Interviewer: The target is bacterial large ribosomal subunit protein uL22: MQAKAVLRHTPTSPRKMRIVAGLIRGKQVDQAKAILMNSTKAASRNVMQTLKSAVANYSQKNPDTRAGDNDLFIKEIFVDEGPTIKRMLPAPMGRAYRIRKRSNHLTIIVDTVNPVS

The starting antibody Fv, with heavy (HC) and light (LC) chains each numbered sequentially, is: VH: DVQLQESGPSLVKPSQTLSLTCSVTGDSITRDTWSWIRKFPGNRLEYMGYVKSNGKTYYNPSLKSRISITRDTSKNQYYLDLNSVTTEDTATYYCANTLRDYWGQGTLVTVSA VL: DIVLTQSPATLSVTPGNSVSLSCRASQSVGIVLHWYQQKSHESPRLLIKAASSLQSGIPSRFSGSGSGTDFTLSINSVETEDFGMYFCQQTYSDPVTFGGGTKLEIK

Predicted structure:
């Protein structure tokens, strides 16, 4: 029985998150963790934590399987747009300027690679 | 040193129930998933079903309600019952834990009038 | 049901030569495709799980590759002990299904 984790309202643009998600799509979990550990991209930490949550959820749903990281793969991974927050920051010459902080929702679904369904 | 051994009749008449026992030594059937698989003449394999560590079962829809898998944890045995057999059920039957790659030696069951 | 089509049905090879066995799925199974060997009068034995993961105790001359719908089992320098039947199996989607098998025989 597959398992899911969702990370909502991550303060990273959807585009930046999708780049990291693409690195691990379809990979076994141990391989995916190695890729994320060697990545210098900031979003990799959020993806790693979400992946660990999905793995933990799998173990909870499937207590009769002795699934380790080499027993699981990333069946689905996708990123949805989250809210955009607009902020005004002061400038030295009295002008305010606008910044936009984009966010995303990351979903990871894992399942077993082992012969037993 | 885990061993699985199928036992039961080698000849069953059409319309009867085929009943097999898998005796497991060296591991507990209360762990993992334990399966029945059969190989037809002509080398076609069919995954029949399994029993989980919690006693819940899965059955291949192709066998519909004809199949039953049960277990006796005190004997460390699990069982296959296949109702209303026909000559098309002639096959070698294996019990297995495919996660661990444990297989019985297989038992040929012939369904013949 | 996901149908697994293995080709060729029979593969004749002289020991020492290398071979490749094909398994094609009717729809994507990701990497959740396994390879078994079955010799005469023996039970199946798992060679490769998850398309490419070589199992403990299996000689390194065996390897697997592929994802989605096309999968290959490769045997480098076939030995006489390798002759027998080879099956692919998917456990991506219920019901679990097997391919029709490839018989590897001496030329």
């Amino acid at each position: 029985m597959q398992a899911k984790a969702v990370l909502r309202h991550t303060p990273t643009s959807p585009r930046k998150m999708r780049i990291v998600a693409g690195l691990i799509r379809g990979k076994q979990v141990d391989q995916a963790k190695a890729i994320l550990m060697n990545s210098t991209k900031a979003a990799s930490r959020n993806v790693m934590q979400t992946l660990k949550s999905a793995v933990a959820n799998y173990s909870q749903k499937n207590p009769d399987t002795r699934a380790g990281d080499n027993d699981l793969f990333i069946k689905e991974i996708f990123v949805d747009e989250g809210p955009t927050i607009k902020r005004m920051l002061p400038a030295p010459m009295g002008r305010a300027y606008r910044i936009r902080k984009r966010s995303n929702h990351l979903t990871i679904i894992v399942d077993t690679v082992n012969p037993v369904s | 040193d885990v061993q699985l051994q199928e036992s039961g009749p080698s000849l069953v008449k059409p319309s009867q129930t085929l009943s097999l026992t898998c005796s497991v030594t060296g591991d507990s059937i209360t762990r993992d998933t334990w399966s029945w698989i059969r190989k037809f003449p002509g080398n076609r394999l069919e995954y029949m079903g399994y029993v989980k560590s919690n006693g819940k079962t899965y059955y291949n829809p192709s066998l519909k309600s004809r199949i039953s898998i049960t277990r006796d944890t005190s004997k460390n045995q699990y069982y296959l019952d296949l109702n209303s057999v026909t000559t098309e059920d002639t096959a070698t039957y294996y019990c297995a834990n495919t996660l661990r790659d444990y297989w019985g030696q297989g038992t040929l069951v012939t369904v013949s009038a | 049901d996901i149908v697994l089509t293995q080709s060729p049905a029979t593969l004749s090879v002289t020991p020492g030569n290398s071979v490749s066995l094909s398994c094609r799925a009717s729809q994507s199974v990701g990497i959740v495709l396994h390879w078994y060997q079955q010799k005469s009068h023996e039970s199946p034995r798992l060679l490769i799980k998850a398309a490419s993961s070589l199992q403990s105790g299996i000689p390194s001359r065996f390897s697997g590759s592929g994802s989605g719908t096309d999968f290959t089992l490769s045997i480098n320098s076939v030995e006489t002990e390798d002759f027998g039947m080879y099956f692919c199996q998917q456990t991506y989607s219920d019901p679990v299904t097997f391919g029709g098998g490839t018989k590897l025989e001496i030329k």

Designer: Every structure and binding outcome here is a computed prediction, not an experimental measurement.

Interviewer: Should I expect HC K52W with LC T91I to boost binding?

Designer: No, expect a decline. HC Lys52 has no steady contact, but LC Thr91 hydrogen-bonds to the backbone of target Asn114 and rests against Pro115. Isoleucine cannot make that bond, though the variant has no reliable pose to show which mutation matters.

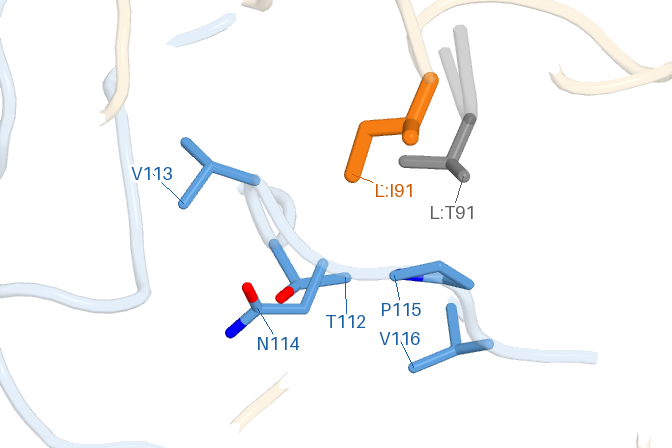
LC T91I near target Asn114 and Pro115, with the old side chain gray, the new orange and target residues blue. Each close-up shows one of several predicted models, with close polar atoms joined by dashes; the text counts only contacts that most of the models share.

Interviewer: Will HC S53Y, HC T98A and LC I31N let the binder engage more strongly?

Designer: No, less strongly, by prediction. HC Ser53 meets target Asp64, HC Thr98 grazes Pro115 and Val116, and LC Ile31 lies against Gln28, Phe73 and Val113. Polar asparagine may suit that largely greasy patch poorly, but the variant's placement is uncertain.

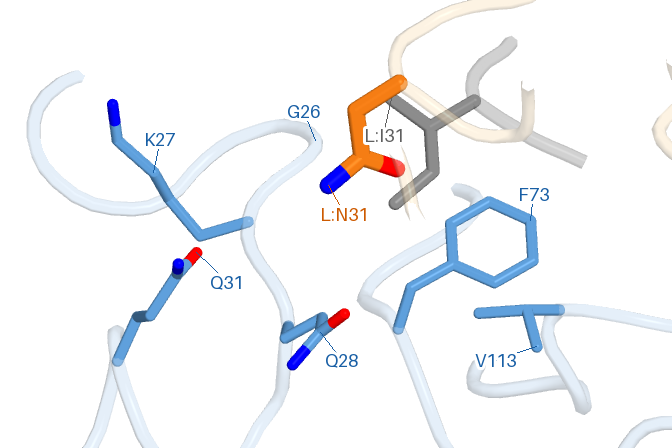
LC I31N near target Gln28, Phe73 and Val113.

Interviewer: If we swap in LC G30F, does the binder hold on any differently?

Designer: Yes, it is predicted to hold far better. Glycine makes no steady contact, whereas phenylalanine covers target Phe73 and Lys75, probably burying aromatic and aliphatic surface. LC Ser53 gains a hydrogen bond to target Gln28, and LC Tyr92 trades its Phe73 contact for a hydrogen bond to Lys75. This becomes the working design.

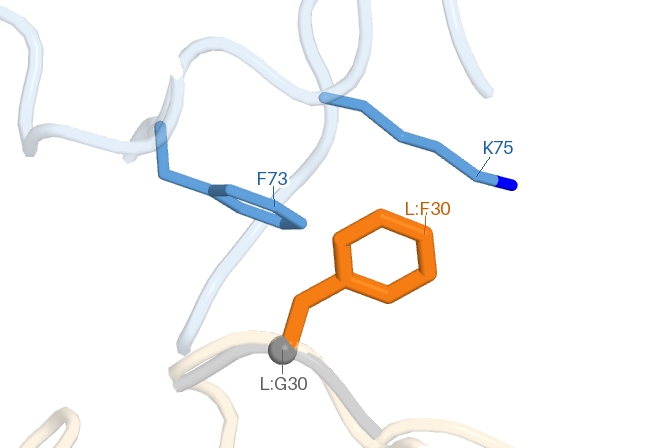
LC G30F beside target Phe73 and Lys75.

Interviewer: Rate HC N54M, LC V32L and LC S53G as a modification.

Designer: Very harmful, the prediction says. HC Asn54 only brushes target Asp64, but LC Val32 sits against Phe73 and Val113, where leucine might not fit, and glycine cannot keep LC Ser53's bond to Gln28. With no dependable pose, these remain guesses.

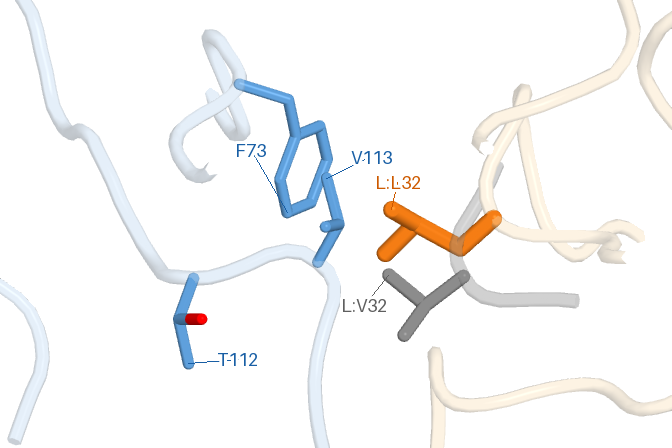
LC V32L near target Phe73, Thr112 and Val113.

Interviewer: Should I expect a boost from LC I31T with LC V32Y?

Designer: No, expect a steep decline. Both original CDR-L1 residues nestle against target Phe73 and Val113. Threonine offers less hydrophobic surface and tyrosine needs much more room, so either could spoil the fit. No clear pose emerges.

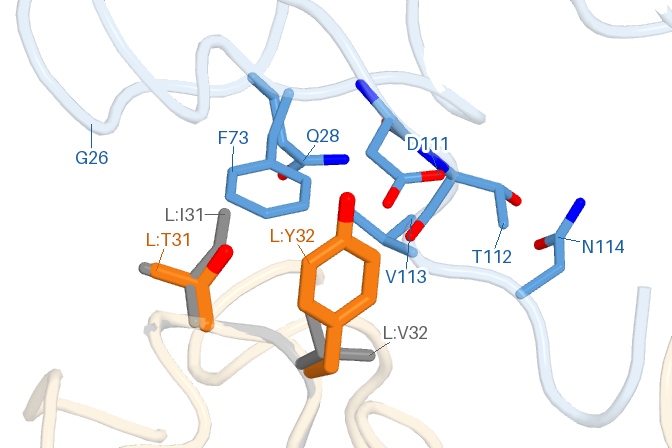
LC I31T and V32Y laid onto the earlier pose, near target Phe73 and Val113.

Interviewer: Will HC S53E and HC T98L strengthen engagement?

Designer: Yes, stronger binding is predicted. HC Thr98 hardly reaches target Pro115, while leucine settles against it, a natural hydrophobic match. HC Ser53 by now just skims target Asp64, and glutamate puts a like charge nearby. Leucine seems the likelier contributor, but the pair isn't separated. Both join the working design.

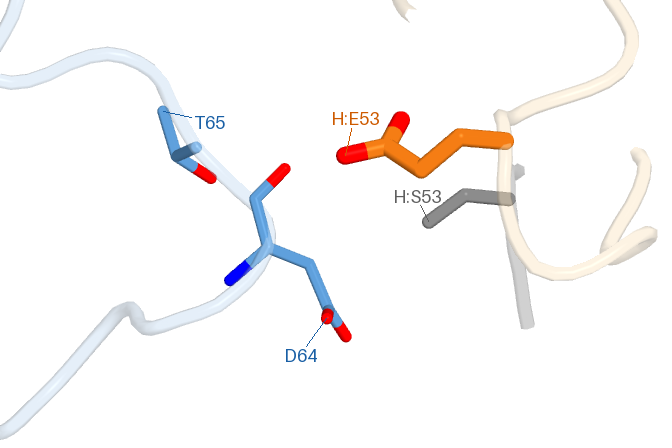
HC S53E near target Asp64 and Thr65.

Interviewer: With HC R100G, LC S53I and LC T91D, does the hold change?

Designer: Yes, it is expected to weaken greatly. HC Arg100 sits near the like-charged target Arg66, and LC Ser53 now grazes Gln28. LC Thr91 bonds to the Val113 backbone and touches Pro115, where burying aspartate's charge could be costly. The variant cannot be placed confidently enough to tell.

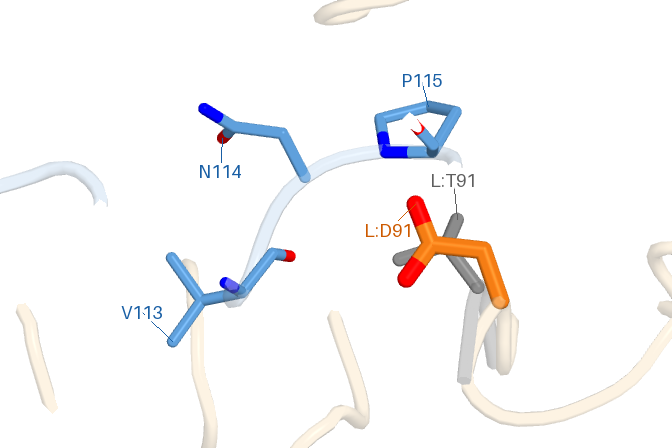
LC T91D laid onto the earlier pose, near target Val113, Asn114 and Pro115.

Interviewer: How do you rate HC K52N, LC F30Y and LC H34V?

Designer: Neutral for binding, most likely. HC residue 52 brushes target Ser117 either way, and tyrosine covers Phe73 and Lys75 as phenylalanine does, suggesting the ring is what counts. Valine gives up LC His34's bond to the target Val113 backbone, and HC Leu98 slips off Pro115, with no evident net cost. The working design stays.

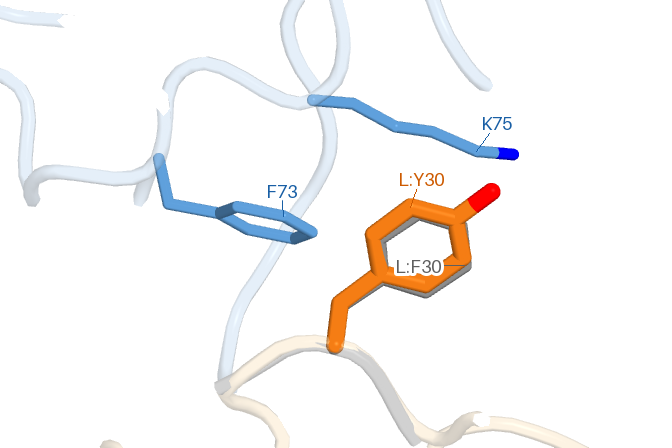
LC F30Y beside target Phe73 and Lys75.

Interviewer: Should I expect HC R100T, LC T91A and LC D94S to boost binding?

Designer: Yes, a boost is likely. HC Thr100 only skims target Arg66, plausibly relieving arginine's repulsion. LC Ala91 loses the bond to the Val113 backbone but stays against Pro115, and LC residue 94 loses a faint touch on Val116. No single mutation can take the credit, and all three enter the working design.

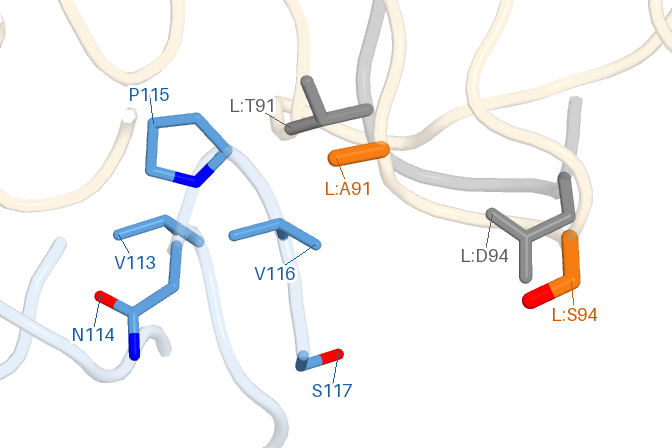
LC T91A and D94S along target Val113 to Ser117.

Interviewer: Will HC Y50N make the binder engage more strongly?

Designer: No, about as strongly, as modelled. Tyrosine leans on target Val116, while asparagine hydrogen-bonds to the Ser117 backbone. HC Tyr58 and LC Ser94 also reach Ser117, so the new contacts may offset the lost packing. The working design keeps tyrosine.

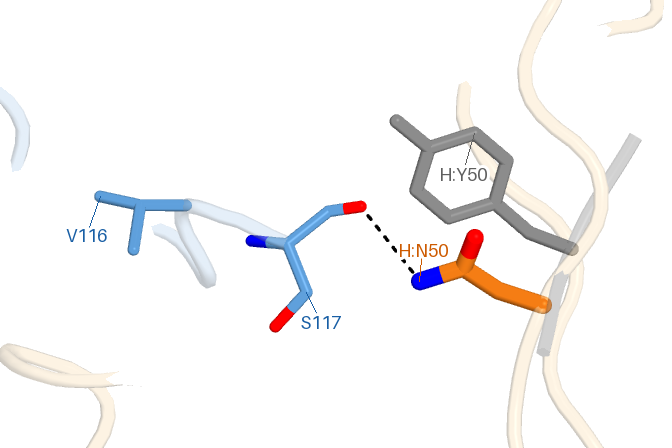
HC Y50N beside target Val116 and Ser117.

Interviewer: If we swap in HC L98F and LC H34K, is the hold any different?

Designer: Yes, it is predicted to loosen. HC Leu98 lies against target Pro115 and Val116, whereas phenylalanine shifts to Asn114 and Pro115. HC Thr33 and Tyr50 stop packing against Val116, though Tyr50 bonds to its backbone. Lysine also loses LC His34's hold on Val113 and Pro115. Ring bulk or the new charge could be responsible.

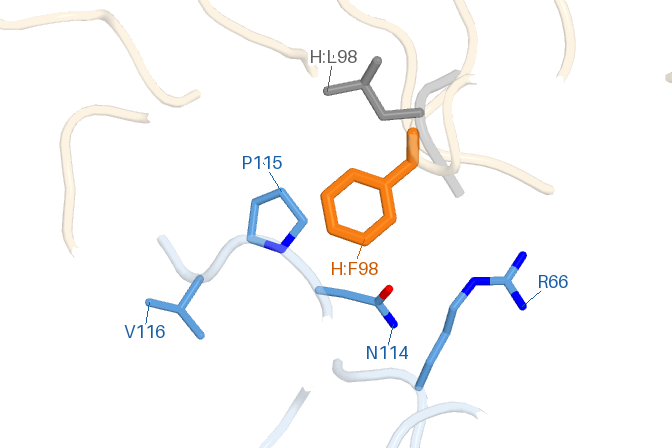
HC L98F near target Arg66, Asn114, Pro115 and Val116.

Interviewer: Rate LC I31D.

Designer: Very harmful to predicted binding. Isoleucine rests on target Phe73 and Val113. With aspartate the binder adopts another pose, forming a salt bridge to target Lys33 near the like-charged Asp69. As a lone mutation, this suggests the original patch needs a hydrophobic partner.

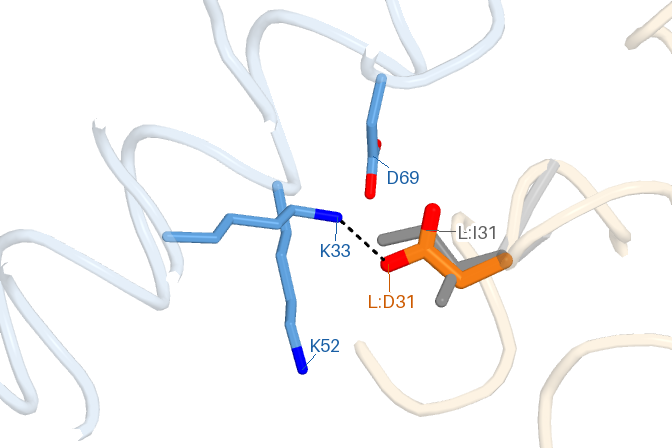
LC I31D near target Lys33, Lys52 and Asp69, with the old binder laid onto the new pose.

Interviewer: Should I expect HC D32Y to boost binding?

Designer: No, expect a decline. Aspartate forms a salt bridge with target Arg66, while tyrosine finds no steady partner, and HC Leu99 loses Arg66 too. Charge pairing appears more useful here than a ring.

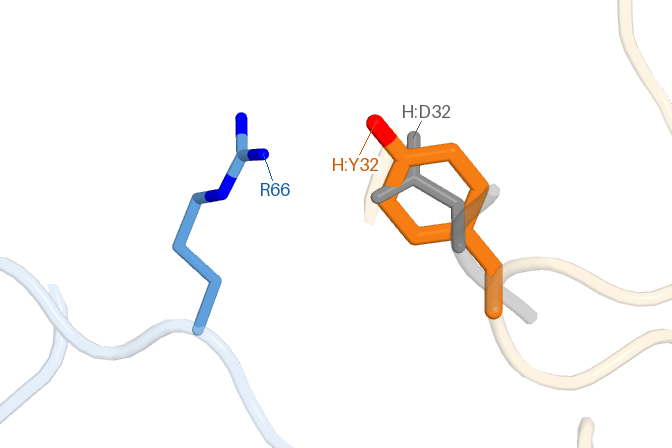
HC D32Y near target Arg66.

Interviewer: Will LC A91I strengthen engagement?

Designer: No, far weaker binding is predicted. Alanine touches just target Pro115, and isoleucine reaches Val113 and Asn114 as well, yet HC Thr33 comes off Val116. I infer that the bulkier residue nudges the target's tail out of its seat, so added contact need not mean better fit.

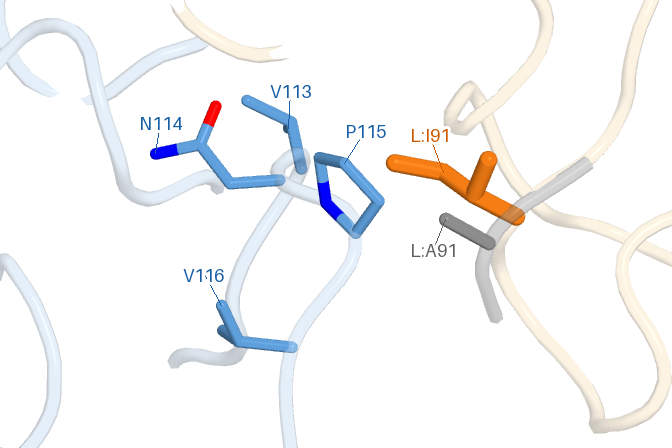
LC A91I beside target Val113 to Val116.

Interviewer: Does swapping in HC L98S change the hold?

Designer: Yes, expect a much weaker hold. Leucine fits against target Pro115 and Val116, but serine merely grazes Arg66 and Pro115. HC Thr33 loses Val116 and HC Leu99 loses Asn114. A small polar residue probably leaves the tail unsupported, consistent with the earlier gain that included T98L.

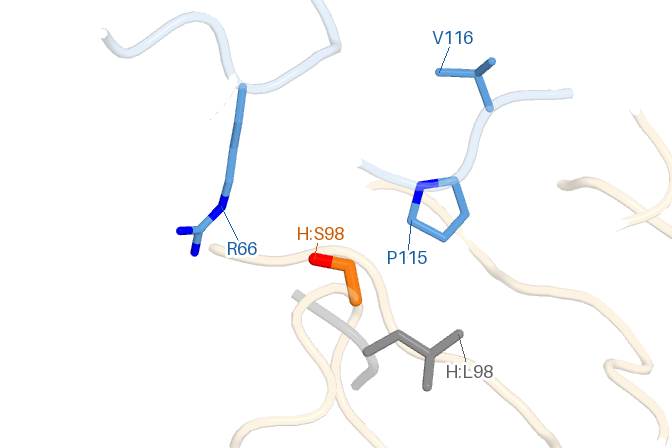
HC L98S near target Arg66, Pro115 and Val116.

Interviewer: How do you rate HC L98Y, LC Y92I and LC V96T?

Designer: Most likely very harmful to binding. HC Tyr98 meets target Asn114 and Pro115 and bonds to the latter's backbone, but loses Val116, and HC Thr33 and Tyr50 lose it too, echoing the phenylalanine variant. LC Ile92 touches Phe73 but forfeits tyrosine's hydrogen bond and packing with Lys75. LC residue 96 brushes Pro115 either way. Either set of losses could matter.

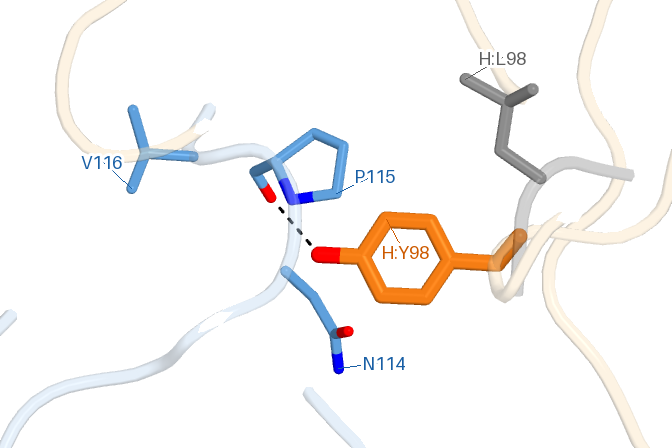
HC L98Y beside target Asn114, Pro115 and Val116.

Interviewer: Which design comes out best?

Designer: The working design, carrying HC S53E, T98L and R100T with LC G30F, T91A and D94S. It is predicted to bind far better than the start, with a confidently modelled interface.

Its sequence is: VH: DVQLQESGPSLVKPSQTLSLTCSVTGDSITRDTWSWIRKFPGNRLEYMGYVKENGKTYYNPSLKSRISITRDTSKNQYYLDLNSVTTEDTATYYCANLLTDYWGQGTLVTVSA VL: DIVLTQSPATLSVTPGNSVSLSCRASQSVFIVLHWYQQKSHESPRLLIKAASSLQSGIPSRFSGSGSGTDFTLSINSVETEDFGMYFCQQAYSSPVTFGGGTKLEIK

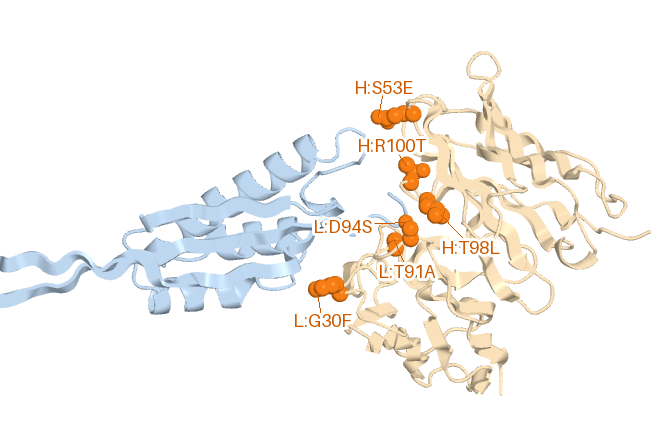
The final complex, with the target pale blue, the binder pale orange and side chains that differ from the start as orange spheres.

Interviewer: What does this target want from a binder?

Designer: The predictions favor hydrophobic cover for target Phe73, Lys75 and Val113: an aromatic ring at LC 30, with aliphatic LC Ile31 and Val32 alongside and LC Tyr92 bonding to Lys75. For the target's tail at Pro115 and Val116, they favor a snug seat, with leucine at HC 98 and a small residue at LC 91. Near target Arg66, they favor aspartate at HC 32 and, less certainly, no positive charge at HC 100.

They argue against aspartate at LC 31, isoleucine at LC 91, serine at HC 98 and losing the Arg66 salt bridge. Rings at HC 98 also look unfavorable, though they appear only alongside other mutations.